# Nanobody variants against a PqqD family protein

The starting design is a 119-residue nanobody that sits against the strands and neighbouring loops of a PqqD family protein from Polynucleobacter. All structures, and every verdict on whether a change helps binding, are computed rather than measured.

Target sequence: MSNYYEINSPHVISESLGGETVIINLQTGTYHNLNGNSSRVWQALTRPVDLDTLVDAVRCAPPVQERPDLQRALAFFLESLLAQELVRIAIKPEQVESLDVIDLSSLELICESYTDMQDLLGLDPIHEVDPQAGWPNKIQTPPA

Starting design: EVQLVESGGGLVQPGGSLTLSCAASGFTVRPLVMAWYRQAPGKKRELVAGIFASGITTYMDSVKGRFTISRDNAKNSVYLQMNSLRAEDTAVYYCAAFVIAGGRLYRYWGQGTLVTVSS

Here is the predicted structure of the unmutated complex.
């Protein structure tokens, strides 16, 4: 039994521009950047897909990649996305559809991740937090 | 000084409609994403909807088809049109803005506006 993966909607919102992808996880408050190769794999995750289907769809630029190397790179990438809650395990679809070809320049699949600075140190270099806001005496920003 | 100010909450009957507004001020960089969250008494705050500056949106399943998020980038304002309201939509609704500056993510919260759906 293979896992099916899909983008963790509605918690994850993303936008692709110039061949890269910006991702915000609205649940965890994290920000992520995908390089061009990762962005192309990400686009395939708009529907449930398993690792074998991804491997079958990828065409990597020379030198020729052996299937086990391709499978390992894609599996590692999927597991990193899952660990960051950017994708989730999906229900196996009734009919598995093939993917359009995913052209990759290399197997370098990069996801850079950043956390919400307000949660780290209570600092806000462009925002002053109102220390007088109290709960429940008036409308206030609740703790994250 | 960054501020998010919600308005438009109130008491409404089941099946009714409300429009929430959030005015954002003091940002030197336009928020990449703006969103609405809600928190009912005794519950954790949950996402309702989010929107990129580009207009790309996301919605929780429980509100799809009933709620519509929109934004006005010139005013740095975000709106939530809530239709077909149900008792379970009763919550304090919070506006949030996500800014990327200097390679870092910043999240700002508004004060909240109360929505009560009751007969």
């Amino acid at each position: 039994m293979s896992n099916y993966y899909e983008i963790n909607s509605p918690h994850v919102i993303s936008e692709s521009l110039g061949g890269e992808t910006v991702i915000i996880n609205l649940q965890t408050g994290t920000y992520h950047n995908l390089n061009g190769n990762s962005s192309r794999v990400w686009q395939a995750l708009t529907r449930p897909v398993d690792l074998d289907t991804l491997v079958d769809a990828v065409r990597c630029a020379p030198p020729v990649q052996e299937r086990p190397d391709l499978q390992r790179a894609l599996a590692f990438f999927l597991e990193s996305l899952l660990a960051q809650e950017l994708v989730r395990i999906a229900i196996k679809p009734e009919q598995v559809e093939s993917l359009d070809v995913i052209d990759l320049s290399s197997l370098e699949l990069i996801c850079e991740s950043y956390t919400d600075m307000q949660d780290l140190l209570g600092l806000d270099p462009i925002h002053e937090v109102d220390p007088q806001a109290g709960w429940p005496n008036k409308i206030q920003t609740p703790p994250a | 000084e960054v501020q998010l100010v919600e308005s438009g909450g109130g008491l409404v009957q089941p099946g009714g409609s409300l429009t929430l507004s959030c005015a954002a001020s003091g940002f030197t960089v336009r928020p990449l994403v703006m969103a609405w969250y809600r928190q009912a008494p005794g519950k954790k705050r949950e996402l309702v909807a989010g929107i990129f500056a580009s207009g790309i949106t996301t919605y929780m399943d429980s509100v799809k088809g009933r709620f519509t998020i929109s934004r006005d980038n010139a005013k740095n304002s975000v709106y939530l049109q809530m239709n077909s309201l149900r008792a379970e939509d009763t919550a304090v609704y919070y506006c949030a803005a996500f800014v990327i500056a200097g390679g870092r993510l910043y999240r700002y919260w508004g004060q909240g506006t109360l929505v009560t759906v009751s007969s």

Numbering is sequential along each chain and follows no antibody scheme.

In CDR1, the binder's L32 and V33 rest on target I24. CDR2 covers target P10 and I13 through E15, while framework residues meet target H11 and L26. CDR3 reaches from target I24 and Y31 to the loop carrying target D116 and M117. Each mutant is built on the baseline, the best design so far, and compared with it.

## F98→N

In the F98→N mutant, predicted binding is far weaker than in the baseline. F98, in CDR3, lies against target I24 and L26, and with asparagine there the model finds no reliable pose. A small polar amide is probably a poor substitute for a ring covering two aliphatic side chains. F98 stays.

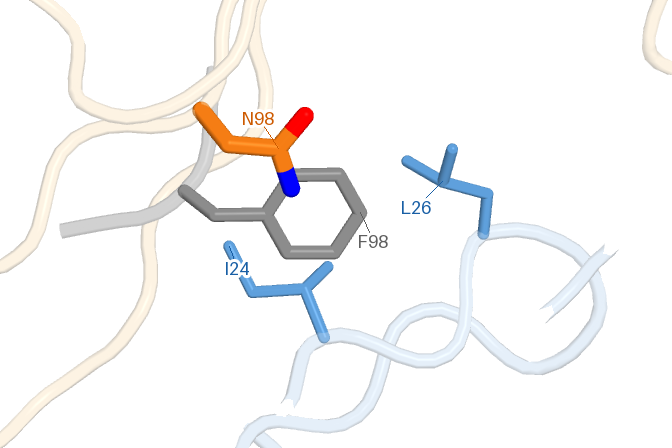
F98→N beside target I24 and L26, with the old side chain gray, the new one orange and target residues blue. The close-ups each come from a single predicted structure, whose polar contacts are dashed; some don't hold up in repeat predictions, and the text doesn't count them.

## F52→H

Modelled with the target, the F52→H mutant appears to be a weaker binder. F52, in CDR2, spreads across target I13, S14 and E15. Histidine only grazes target I13 and E15, the pose shifts, and binder T58 loses its packing against target P10. The smaller, more polar ring seems to cover this strand less well, so F52 is kept.

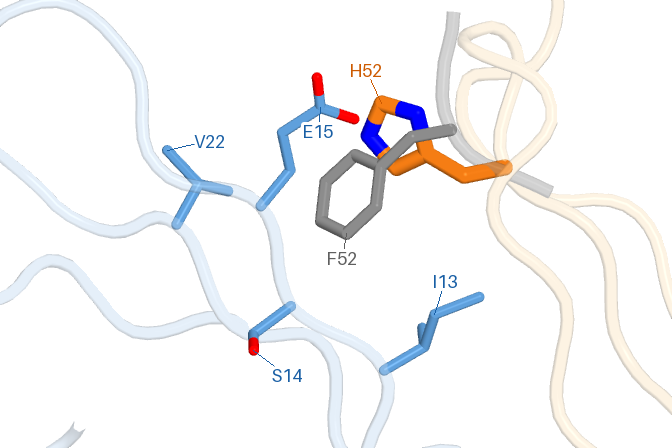
F52→H with target I13, S14, E15 and V22.

## Y106→V

For Y106→V, predicted binding moves downward. The CDR3 tyrosine leans on target M117, whereas valine, in a shifted pose, merely brushes target D116. Aromatic rings pair well with methionine, and valine probably lacks the reach to do the same job. The change is dropped.

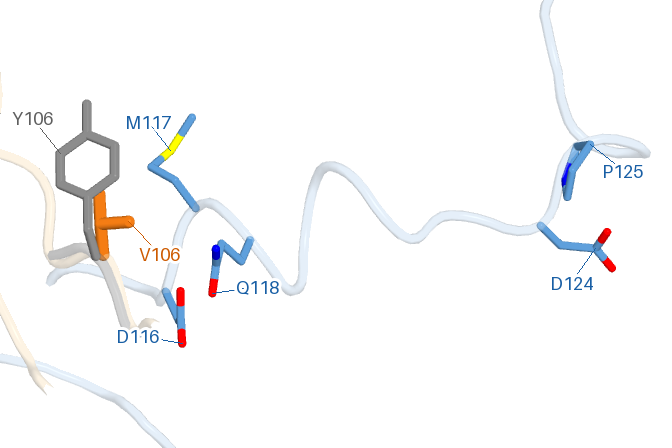
Y106→V near target D116, M117 and Q118.

## I56→E

Given I56→E, the model expects essentially unaltered binding. I56, in CDR2, contacts target I13 and E15. Glutamate makes only glancing contact with target I13 and S14 as the pose adjusts. That packing fades at no clear cost, suggesting it contributes little. The baseline keeps I56.

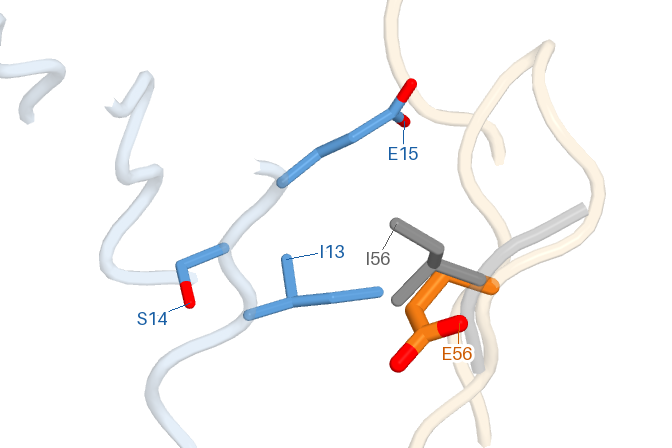
I56→E alongside target I13, S14 and E15.

## L105→H

With L105→H in place, computed binding is stronger than for the baseline. L105, in CDR3, lies over target G29, T30 and Y31 and shares a backbone hydrogen bond with target M117. In a shifted pose, histidine retains that bond, sits against target T30, Y31 and D116, and adds a hydrogen bond to the backbone of target G29. Leucine's side chain cannot form such a bond, which may explain the gain. H105 enters the baseline.

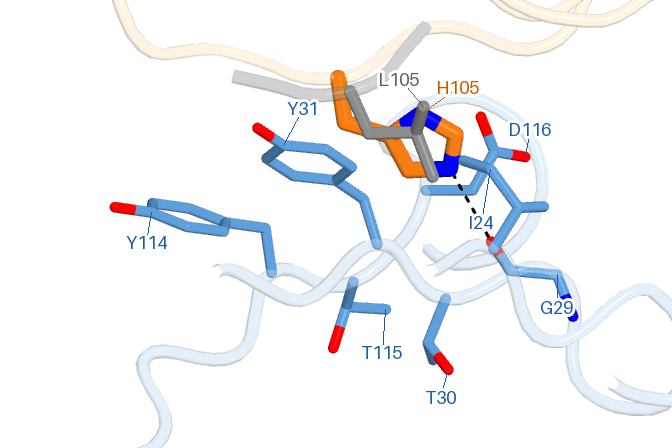
L105→H among target G29, T30, Y31, Y114, T115 and D116.

## T58→V

Between the baseline and the T58→V mutant, the better predicted binder is the baseline, by a wide margin. T58, in CDR2, hydrogen-bonds to the backbone of target P10 and touches target I13. The mutant cannot be placed with confidence. Valine has nearly the shape of threonine but no hydroxyl, which points to the hydrogen bond as the important feature. T58 stays.

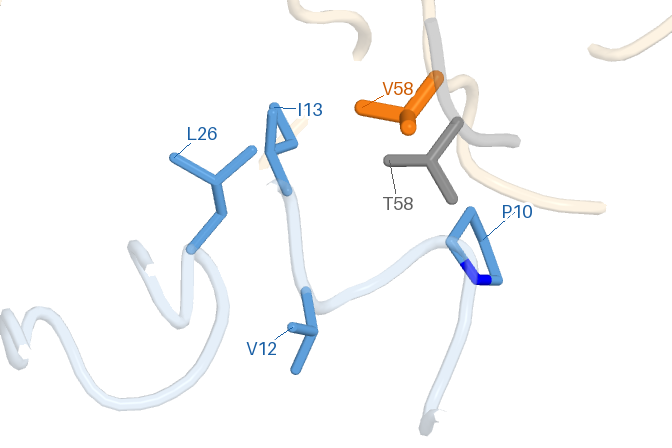
T58→V with target P10, V12, I13 and L26.

## S54→Y

In the S54→Y mutant, the modelled hold on the target is weaker than in the baseline. S54, in CDR2, hydrogen-bonds to target E15, while tyrosine only rests against it. As the pose shifts, binder F98 and V99 gain contact with target Y31, and binder A101 with target W135. Meanwhile binder F52 leaves target V22, and binder H105 leaves target T30 and D116. The new contacts apparently do not repay the losses, and S54 is kept.

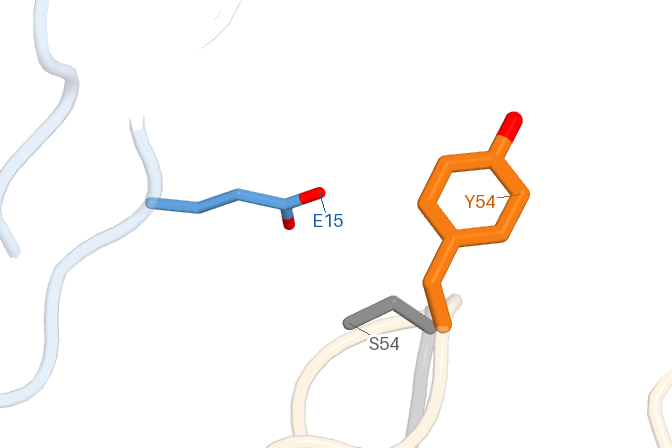
S54→Y next to target E15.

## S54→P

The S54→P mutant, modelled in complex, looks a much weaker binder. No dependable pose emerges. Proline, like tyrosine, probably forfeits serine's hydrogen bond to target E15, and its constrained backbone may also distort CDR2. The baseline is unchanged.

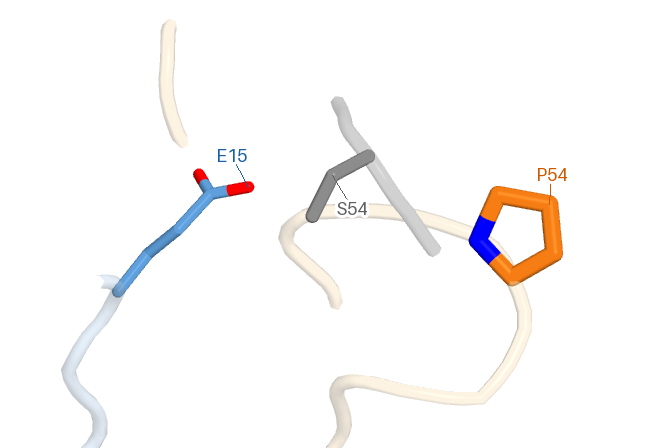
S54→P and target E15.

## V33→I

With V33→I, the direction of predicted binding is sharply downward. V33, in CDR1, sits against target I24, and the isoleucine mutant has no convincing placement. Both side chains are hydrophobic and branched, so the likely problem is one extra carbon in a space already filled. V33 stays.

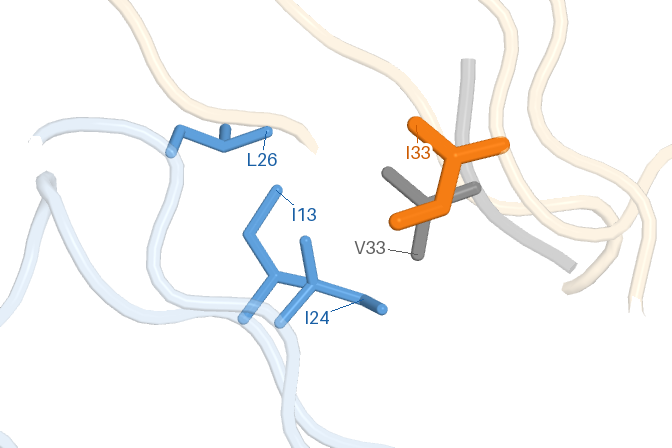
V33→I facing target I13, I24 and L26.

## G103→Y

Given G103→Y, expected binding is about the same. G103, in CDR3, scarcely reaches target Y114. Tyrosine settles against that residue, and the shifted pose brings binder M60 onto target P10. The contacts do not explain why the added packing yields nothing. The change is not carried forward.

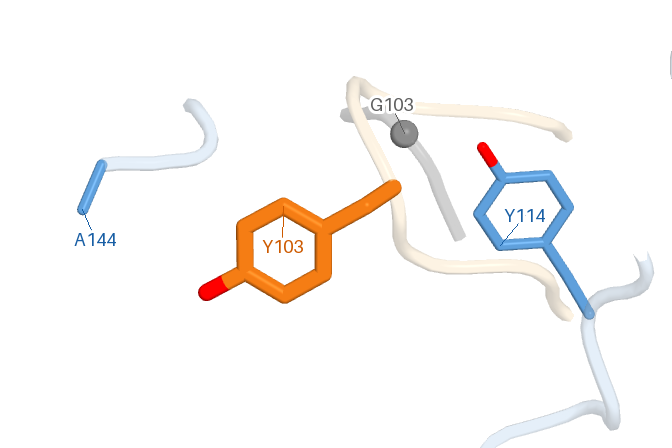
G103→Y with target Y114 and A144.

## F52→R

With F52→R in place, modelled binding is far weaker than for the baseline. The binder's F52 now covers target I13, S14, E15 and V22, and arginine gives no trustworthy pose. Although it could in principle pair with target E15, a flexible, charged side chain probably suits this partly hydrophobic surface badly. F52 remains, having outdone both polar replacements.

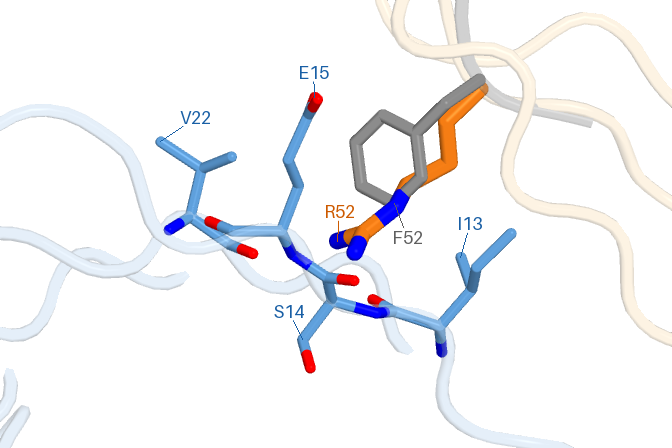
F52→R beside target I13, S14, E15 and V22.

## G103→K

Of the baseline and the G103→K mutant, the mutant is the better predicted binder. Lysine lies against target Y114, which glycine hardly met. The pose shifts, binder M60 gains target P10, and binder H105 trades packing against target T30 for T115.

Tyrosine at this position also brought contacts with target Y114 and P10, so those alone are unlikely to explain the gain. Lysine's flexibility may help, or its positive charge on an acidic target, though no salt bridge appears. K103 joins the baseline.

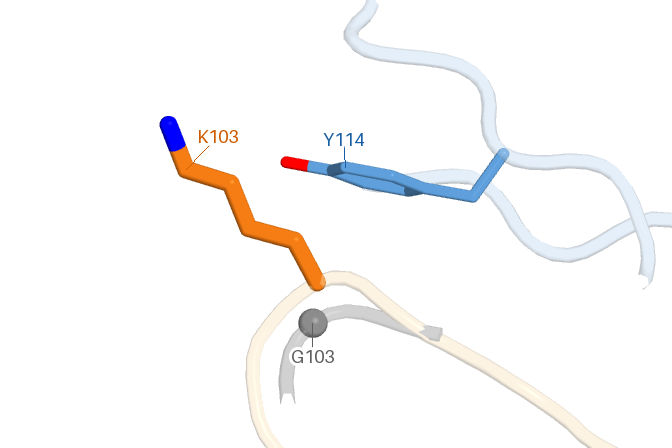
G103→K next to target Y114.

## H105→N

In the H105→N mutant, predicted binding is stronger than in the baseline. At this stage the binder's H105 hydrogen-bonds to the backbones of target G29, Y114 and T115, and contacts target Y31 and Y114 through D116. Asparagine keeps the bonds to target G29 and Y114 and the packing against target Y31 and Y114.

In the shifted pose, the backbone pairing with target M117 returns, and binder L32 reaches target Y31. A compact polar side chain may let CDR3 seat better, despite giving up target T115 and D116. N105 is carried forward.

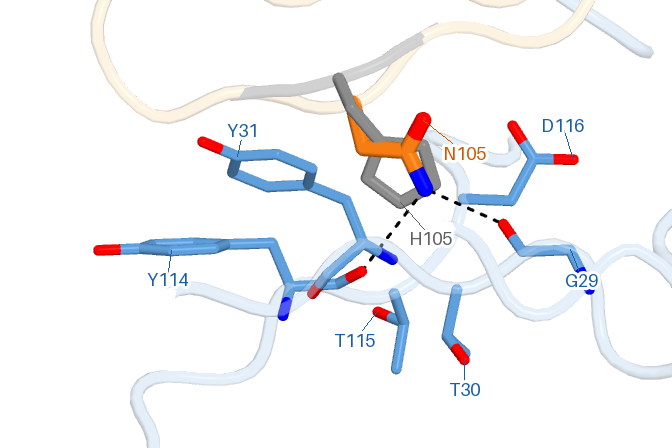
H105→N among target G29, T30, Y31, Y114, T115 and D116.

## A53→D

Modelled with the target, the A53→D mutant seems no different as a binder. A53, in CDR2, has no consistent target contact. Aspartate puts a negative charge near target E15, and the pose shifts. Repulsion brings no evident penalty, perhaps because solvent screens the charges. The baseline keeps A53.

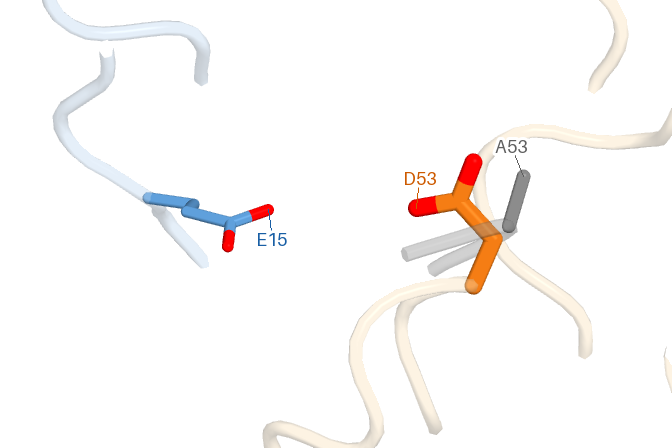
A53→D near target E15.

## R107→Y

For R107→Y, computed binding goes down. R107, in CDR3, holds target D116 through a salt bridge and a backbone hydrogen bond. Tyrosine replaces these with packing against target D116 and W135. The pose shifts, and binder F98, N105 and Y106 lose their packing against target G29, Y114 and M117, respectively. The charge pair probably helps position the whole loop, and R107 stays.

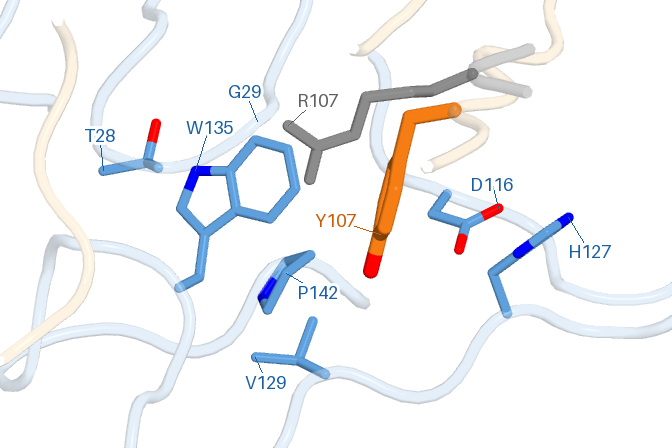
R107→Y with target residues including T28, G29, D116 and W135.

## The final design

The best design carries G103→K and L105→N, the latter reached by way of histidine. It is predicted to bind far better than the start, and its interface is modelled with confidence.

Final sequence: EVQLVESGGGLVQPGGSLTLSCAASGFTVRPLVMAWYRQAPGKKRELVAGIFASGITTYMDSVKGRFTISRDNAKNSVYLQMNSLRAEDTAVYYCAAFVIAGKRNYRYWGQGTLVTVSS

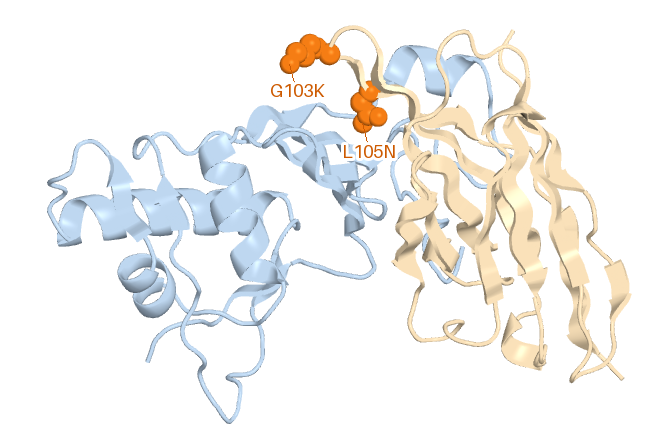
The final complex, with the target pale blue, the binder pale orange and the changed side chains, K103 and N105, as orange spheres.

## What this target wants from a binder

The predictions favor closely fitted hydrophobic side chains over the target's strands and adjoining loop: binder V33 on target I24, binder F98 on target I24 and L26, and binder F52 across target I13 to E15 and V22. Beside these, they favor small hydroxyl side chains, with binder S54 bonding to target E15 and binder T58 to the backbone of target P10.

In CDR3, they favor lysine at 103 against target Y114, a compact hydrogen-bonding residue at 105 linking the backbones of target G29 and Y114, an aromatic ring at 106 on target M117, and arginine at 107 opposite target D116. Binder positions 53 and 56 appear more forgiving, though each saw only one change.

The predictions argue against polar replacements for the binder's F52 and F98, extra bulk at 33, a short side chain at 106, and giving up the hydrogen bonds at 54 and 58 or the salt bridge at 107.